# Fitting a minibinder to a DUF4258 protein

The surface this binder covers is largely hydrophobic. A helix presents leucine, isoleucine and methionine side chains, neighbouring strands and a loop add aromatic rings, and aspartates put negative charge at the edges. It belongs to a DUF4258 domain-containing protein from Mobiluncus mulieris.

Target sequence: MPKATLSDILDKMDAGEFEIRDSAYKHGINESDIRHALRNPLAARWGNHDMYLLIGAASDGSVLEIGFGTTGAIVHAMKARAKYWP

The starting design is a helical minibinder of 93 residues: MSEFEKIARFFEEETRKKEPLSFSELDDITRRTIRKLSSYLSDEEAEEIYRFLRRIMRRGERMYKANGGSPAVENARTFMAIPYFLAIVKALQ

In silico complex, binder last:
Amino acid sequence: MPKATLSDILDKMDAGEFEIRDSAYKHGINESDIRHALRNPLAARWGNHDMYLLIGAASDGSVLEIGFGTTGAIVHAMKARAKYWP
Amino acid sequence: MSEFEKIARFFEEETRKKEPLSFSELDDITRRTIRKLSSYLSDEEAEEIYRFLRRIMRRGERMYKANGGSPAVENARTFMAIPYFLAIVKALQ
């Protein structure tokens, strides 16, 4: 069986197809709003505990913080805390 | 710790040393990190990853610069490549 090629990996990344882990749903942000925020970034920075934070807009205009773990998977999503607002 | 895990950790550590990083500083870190992947990749594969990440960084920069970018938007444009690179390294395992 052929394994994923580098080209396939890069195509998925170009489409923004990050894995979303169960922990990301803990605060009730649904997948659609997470992916909308990824398409509408407002800020990005390193957060605490080996998490990279992207601050982005949901479709209703609310501001979300999306956290990436060290494998590039999305492990955290919630309404952005005031300290991370742009 | 696997070699890919070590390389991802190196990238994390370098990108955390200074915040914000300039575009050229992130580019340098990216090149140095891809060089560590070179024992697992052909020269062509390494160049393909580099061109991809460079494209991501420039896409973000162009998109948000046109809107009169704040420091926060500049930060997002510059650093959008970080989660992409971590995910690519994971996928290569």
């Amino acid at each position: 069986m052929p394994k994923a090629t580098l080209s396939d990996i890069l195509d998925k990344m170009d489409a923004g197809e990050f894995e979303i882990r169960d922990s990301a749903y803990k605060h009730g942000i649904n997948e659609s709003d997470i992916r909308h925020a990824l398409r509408n970034p407002l800020a990005a920075r390193w957060g605490n505990h080996d998490m990279y934070l992207l601050i982005g807009a949901a479709s209703d205009g609310s501001v979300l913080e999306i956290g990436f773990g060290t494998t590039g998977a999305i492990v955290h999503a919630m309404k952005a805390r005031a300290k991370y607002w742009p | 710790m696997s070699e890919f895990e070590k390389i991802a950790r190196f990238f994390e550590e370098e990108t955390r040393k200074k915040e914000p990083l300039s575009f050229s500083e992130l580019d340098d870190i990216t090149r140095r990190t891809i060089r560590k992947l070179s024992s697992y990749l052909s020269d062509e594969e390494a160049e393909e990853i580099y061109r991809f990440l460079r494209r991501i960084m420039r896409r973000g920069e162009r998109m948000y610069k046109a809107n009169g970018g704040s420091p926060a938007v500049e930060n997002a444009r510059t650093f959008m490549a970080i989660p992409y690179f971590l995910a690519i390294v994971k996928a290569l395992q």

The binder's fourth helix lies across the target's Met13, Phe18 and Tyr52. Its third helix meets the target helix running from Leu6 to Asp14, and its first reaches the target's Trp46 and Asp50.

Nothing here is measured: the structures and all effects on binding are computed predictions. A script picks the substitutions, and each new design is made from, and compared with, the best design so far.

## 1. Arg55→Tyr and Ala91→Leu

Q: In the binder's third helix, Arg55 forms a salt bridge with target Asp14. In its fourth, Ala91 rests against target Ile9. What happens with tyrosine and leucine in their places?

A: The modelled interface deteriorates sharply, and the starting design stays. No reliable binding position emerges. Losing the charge pair or crowding target Ile9 could each be responsible.

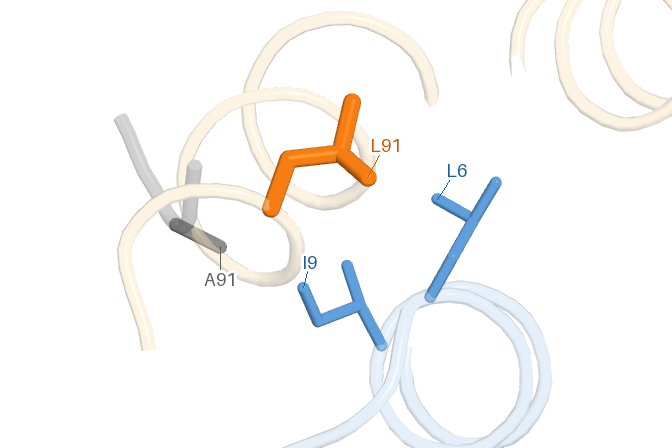
Ala91→Leu, overlaid on the earlier pose near target Leu6 and Ile9, with the old side chain gray, the new one orange and target residues blue. Here and below, any dashes link polar atoms that lie close in one sampled model; the text follows the consensus of the predictions, so the two can differ.

## 2. Ala72→Ser and Leu86→Ile

Q: Both sit in the fourth helix, where Ala72 grazes target Leu42 and Ala43, and Leu86 skims the target loop around Thr70. Do serine and isoleucine make a difference?

A: Predicted affinity falls steeply, so neither is kept. The binder can no longer be placed with confidence, which such light contacts do not explain. Both new residues generally favor helices less than those they replace, and that may contribute.

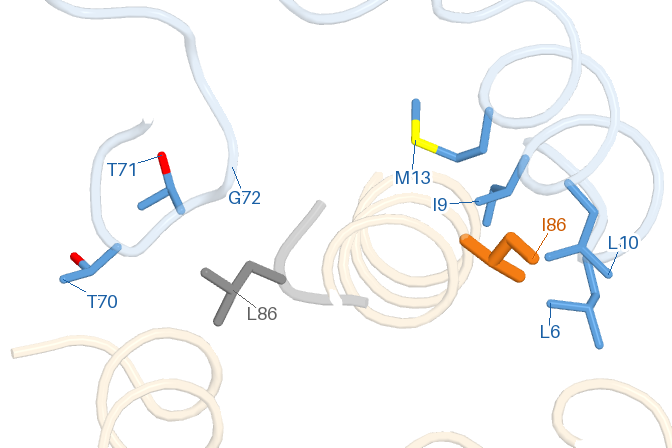
Leu86→Ile, overlaid on the earlier pose, with target residues including Thr70, Thr71 and Gly72.

## 3. Tyr40→Ile and Met63→Ala

Q: Tyr40, in the binder's second helix, and Met63, in its third, make no lasting contact with the target. What comes of making both smaller?

A: The modelled interface improves greatly, and this becomes the best design so far. The new residues also lack steady target contacts. Elsewhere, binder Ala76 gains contact with target Leu42 and binder Met80 with target Phe18, while binder Phe79 loses a backbone hydrogen bond to target Tyr52. The fourth helix may be settling differently, but neither substitution can be credited alone.

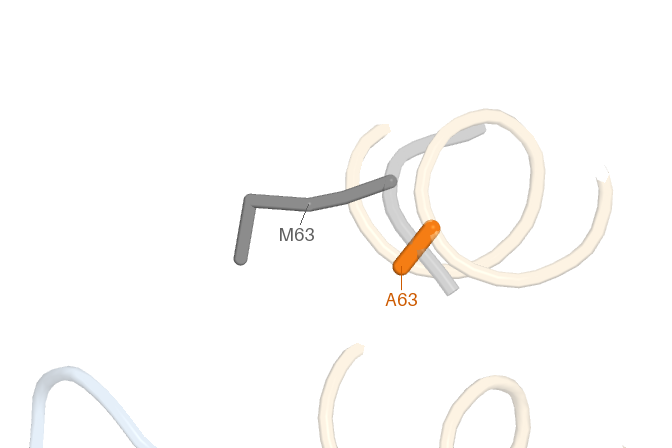
Met63→Ala, with no target residue near enough to draw.

## 4. Glu12→Asp and Tyr84→Phe

Q: First-helix Glu12 lies against target Trp46, near the like charge of target Asp50. Fourth-helix Tyr84 covers target Met13 and Phe18. What if the acid is shortened and the ring loses its hydroxyl?

A: Predicted affinity falls, and design 3 stays. Binder Phe84 keeps the ring's contacts and Asp12 hydrogen-bonds to target Tyr52. However, target Trp46 loses both its packing with binder position 12 and its hydrogen bond from binder Thr15, a plausible source of the decline.

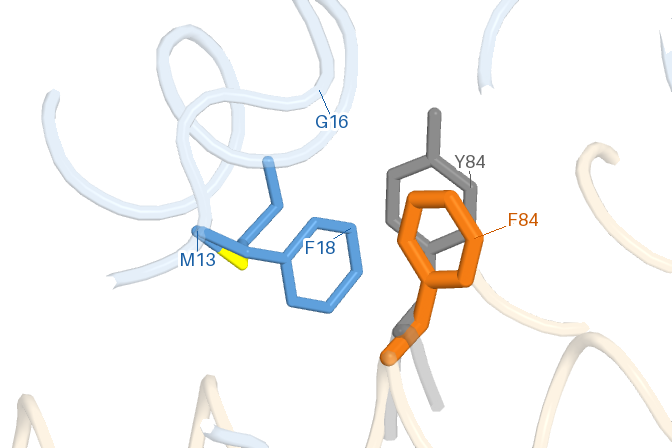
Tyr84→Phe beside target Met13, Gly16 and Phe18.

## 5. Pro83→Leu and Leu86→Ser

Q: In the fourth helix, Pro83 nestles among target Phe18, Tyr52 and Phe68, and Leu86 now leans on target Thr70. How do a larger residue at 83 and a small polar one at 86 fare?

A: The modelled interface deteriorates badly, and both are dropped. Leu83 reaches target Gly72 and Ile74 but leaves Tyr52, while Ser86 hardly meets the target. The binder's first helix also loses polar contacts with target Trp46 and Asp50. Proline's compact ring may fit this aromatic cluster in a way leucine cannot.

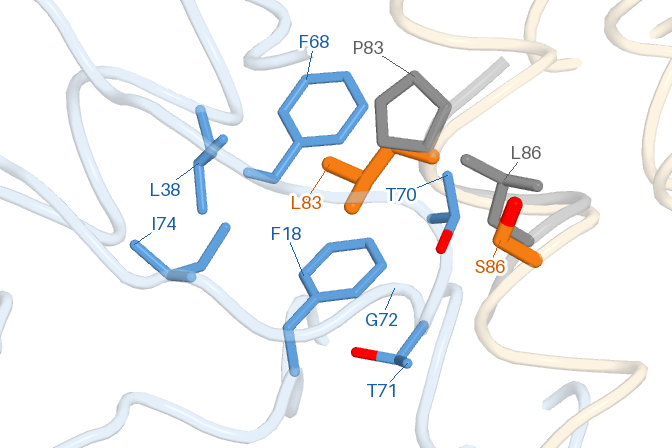
Pro83→Leu and Leu86→Ser with target residues including Phe18, Phe68, Thr70 and Ile74.

## 6. Arg16→Lys and Ile49→Leu

Q: First-helix Arg16 lies on target Trp46 and pairs with target Asp50, while third-helix Ile49 touches target Leu6. What do two conservative substitutions do?

A: Predicted affinity rises, making this the best design so far. Lys16 preserves the packing and the salt bridge, since it too offers a hydrocarbon stem with a positive tip. Leu49 only brushes target Leu6 and Leu10. These contacts do not account for the gain.

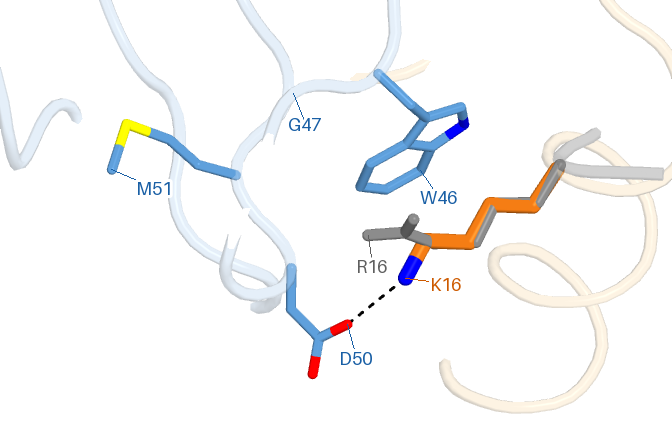
Arg16→Lys with target Trp46, Gly47, Asp50 and Met51.

## 7. Leu49→Val and Phe52→Tyr

Q: In the third helix, Leu49 makes only glancing contact, whereas Phe52 spreads over target Leu10, Met13 and Asp14. What follows from shrinking the first and adding a hydroxyl to the second?

A: The modelled interface deteriorates, so design 6 remains. Val49 touches target Leu6, and Tyr52 adds hydrogen bonds to target Met13 and Asp14, but binder Arg59 loses its salt bridge to that aspartate. The new bonds may not repay the cost of taking a hydroxyl out of water.

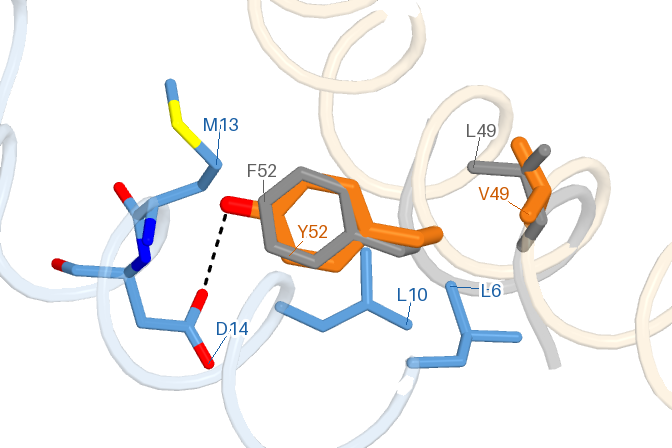
Phe52→Tyr and Leu49→Val against target Leu6, Leu10, Met13 and Asp14.

## 8. Arg59→Met and Leu92→Pro

Q: Third-helix Arg59 pairs with target Asp14, and Leu92, at the end of the fourth helix, contacts target Ile9. How does the design respond to methionine and proline?

A: There is a large fall in predicted affinity, with no dependable bound arrangement, and the pair is discarded. Methionine cannot form the salt bridge, and proline may distort the helix end while giving up leucine's reach.

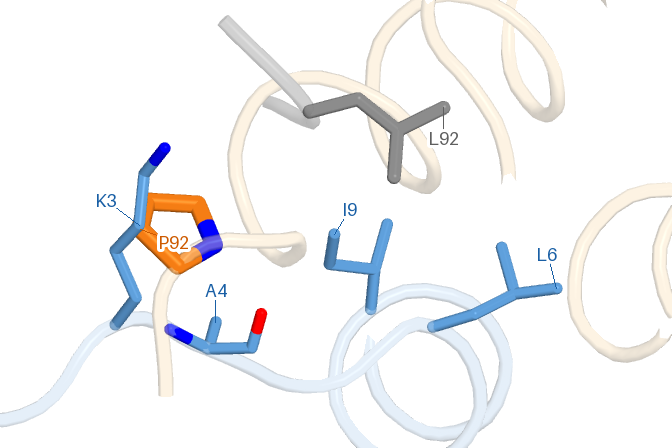
Leu92→Pro, overlaid on the earlier pose near target Lys3, Ala4, Leu6 and Ile9.

## 9. Tyr84→Leu and Ile88→Val

Q: A turn apart on the fourth helix, Tyr84 covers target Met13 and Phe18, and Ile88 fits against target Ile9, Leu10 and Met13. What do smaller hydrophobic residues do here?

A: Predicted affinity falls a long way, and design 6 stands. The binder's placement becomes uncertain. Trimming both side chains probably leaves the patch around target Met13 underfilled.

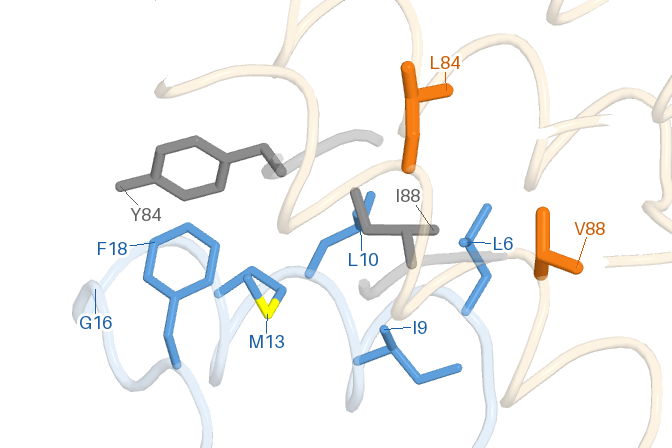
Ile88→Val and Tyr84→Leu, overlaid on the earlier pose, with target residues including Ile9, Leu10, Met13 and Phe18.

## 10. Phe52→Glu and Ala91→Met

Q: Binder Phe52 covers target Leu10, Met13 and Asp14, and binder Ala91 meets target Ile9. What if the ring becomes an acid and the alanine a longer chain?

A: The modelled interface deteriorates severely, and neither is carried forward. Glu52 retains packing only with target Leu10 and brings negative charge close to target Asp14. Met91 extends to target Met13, which binder Ile88 no longer touches. Repulsion and lost hydrophobic cover are likely costs.

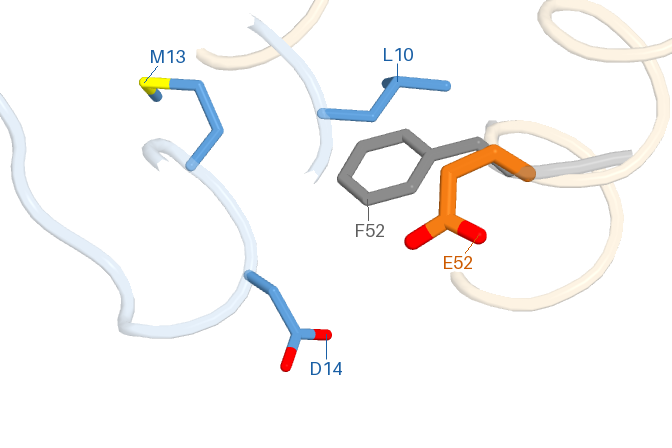
Phe52→Glu facing target Leu10, Met13 and Asp14.

## 11. Leu86→Pro and Ala87→Leu

Q: Within the fourth helix, Leu86 touches target Thr70, and Ala87 tucks against target Met13, Phe18 and Gly72. What is the effect of proline and leucine?

A: Predicted affinity falls heavily, leaving design 6 in place. No convincing complex is found. Proline removes a backbone hydrogen bond donor from the helix, and leucine may be too bulky for the space alanine occupies.

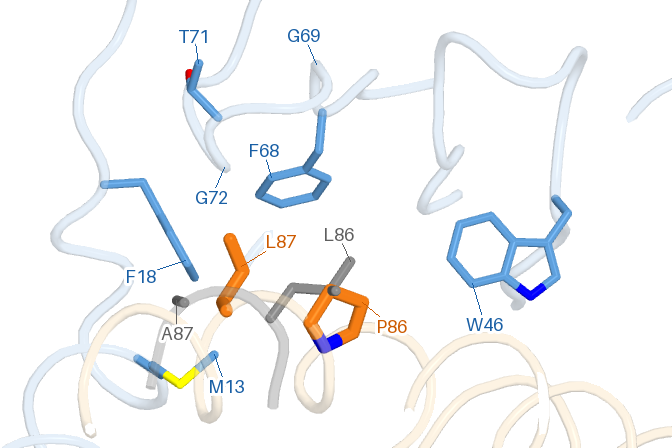
Ala87→Leu and Leu86→Pro with target residues including Met13, Phe18, Phe68 and Gly72.

## 12. Ile82→Leu and Tyr84→Trp

Q: Fourth-helix Ile82 contacts target Tyr52, while binder Tyr84 lies over target Met13 and Phe18. How do different branching and a larger ring fare?

A: The modelled interface deteriorates greatly, and both are set aside. Without a trustworthy bound structure, the cause is open. Tryptophan may overfill its site, or leucine may fit poorly against target Tyr52.

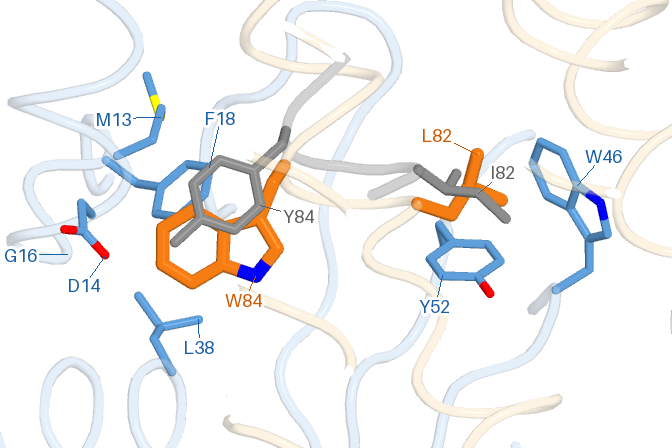
Tyr84→Trp and Ile82→Leu with target residues including Met13, Phe18, Trp46 and Tyr52.

## 13. Arg77→Lys and Ile88→Ala

Q: On the fourth helix, Arg77 rests on target Pro41, and Ile88 meets target Ile9, Leu10 and Met13. What happens when both are shortened?

A: Predicted affinity falls sharply, and design 6 is retained. Neither new residue holds a steady target contact. Binder Glu48 gains a hydrogen bond to target Ser7, but binder Ala87 loses target Phe18 and Gly72. Together with design 9, this suggests that position 88 needs bulk, though neither design isolates it.

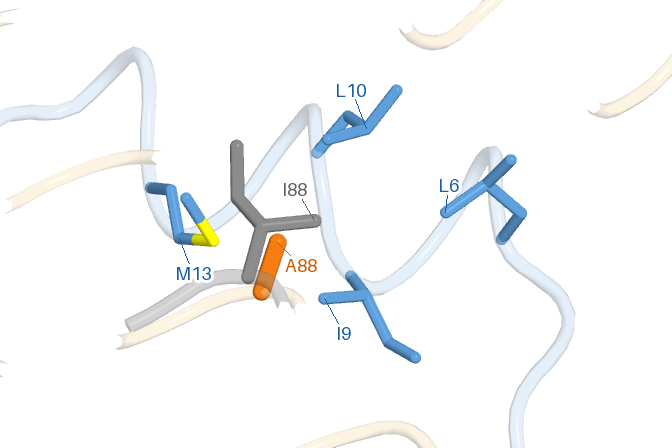
Ile88→Ala with target Leu6, Ile9, Leu10 and Met13.

## 14. Glu12→Ile and Glu48→Met

Q: First-helix Glu12 lies on target Trp46, close to target Asp50, and third-helix Glu48 lies on target Leu6 and Leu10. What if both acids become hydrophobic?

A: The modelled interface improves, giving a new best design so far. Ile12 contacts target Trp46 and Thr70, and Met48 stretches along target Leu6, Ser7 and Leu10. Nonpolar side chains probably suit these surfaces better than carboxylates do. The gain comes even though binder Arg59 loses its salt bridge and binder Glu13 now sits near target Asp50.

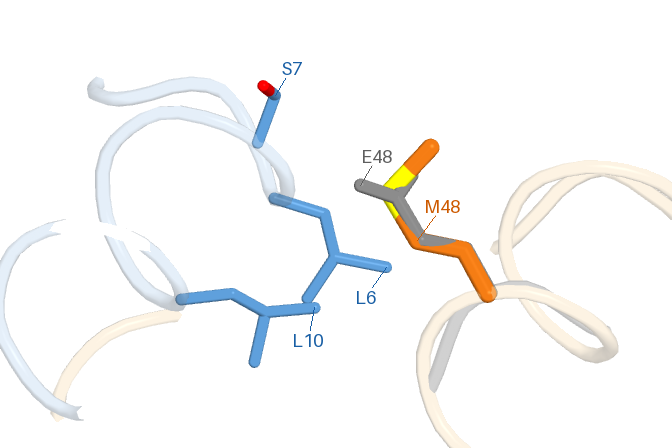
Glu48→Met alongside target Leu6, Ser7 and Leu10.

## 15. Met48→Leu and Ile82→Trp

Q: Binder Met48 runs along target Leu6, Ser7 and Leu10, and binder Ile82 touches target Tyr52. What do a branched chain and a large aromatic ring bring?

A: They bring a steep fall in predicted affinity, so design 14 stays. Leu48 loses target Ser7, while Trp82 reaches target Trp46, Tyr52 and Phe68. Binder Thr15 and Glu19 lose their hydrogen bonds to target Trp46, suggesting that the new ring gains contact at the first helix's expense.

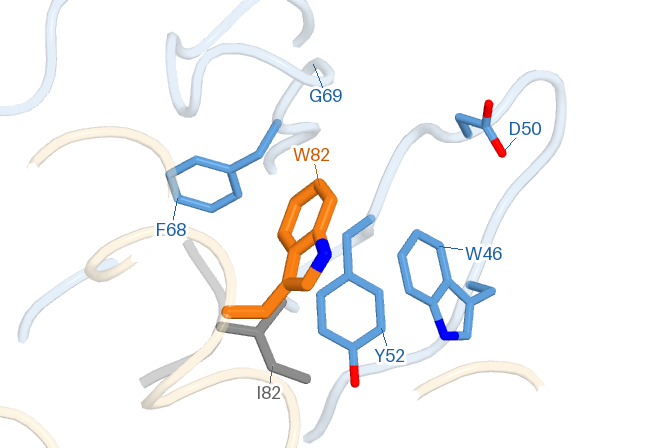
Ile82→Trp with target residues including Trp46, Tyr52 and Phe68.

## 16. Phe52→Val and Ala91→Phe

Q: Binder Phe52 spans target Leu10, Met13 and Asp14, and binder Ala91 touches target Ile9. What if a ring is removed from the first site and added at the second?

A: The modelled interface deteriorates, and the pair is not kept. Val52 reaches only target Leu10, while Phe91 meets target Ala4 and Ile9. Target Met13 loses contact with binder positions 52 and 88, which extra packing at the edge probably cannot offset.

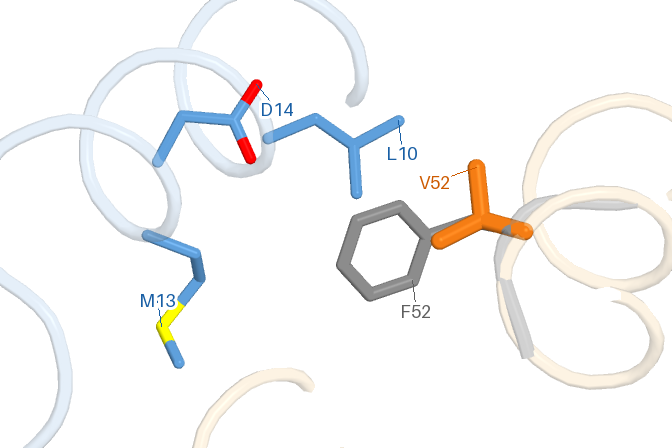
Phe52→Val with target Leu10, Met13 and Asp14.

## The resulting binder

Design 14 is the best overall, with a confidently modelled interface that is greatly improved over the start. It carries Tyr40→Ile, Met63→Ala, Arg16→Lys, Ile49→Leu, Glu12→Ile and Glu48→Met.

Final sequence: MSEFEKIARFFIEETKKKEPLSFSELDDITRRTIRKLSSILSDEEAEMLYRFLRRIMRRGERAYKANGGSPAVENARTFMAIPYFLAIVKALQ

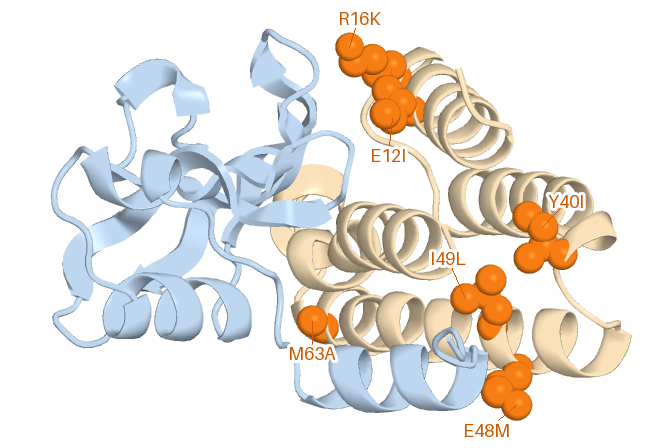
The final complex, with the target pale blue, the binder pale orange and side chains that differ from the start as orange spheres.

## What this target wants

Every design changes two residues, so preferences at single positions are inferences. The predictions favor a closely fitted hydrophobic centre. Compact Pro83 and Ala87 on the binder sit against target Phe18, while the binder's larger Phe52, Tyr84 and Ile88 surround target Met13.

Around that centre, they favor nonpolar binder residues at 12 and 48, facing target Trp46 and the target's Leu6 and Leu10 respectively. The best design also keeps positive partners for the acids, with binder Arg9 and Lys16 at target Asp50 and binder Arg55 at target Asp14. Binder Thr15 and Glu19 supply hydrogen bonds to target Trp46. Positions away from the interface deserve attention too, since the largest predicted gain comes with smaller residues at binder positions 40 and 63.

The predictions disfavor an acid or a small side chain at binder position 52, trimming 88, replacing Tyr84 or Leu86, and new prolines in the fourth helix. Added bulk at 82, 83, 87 or 91 also accompanies lower predicted affinity, even where it creates new contacts.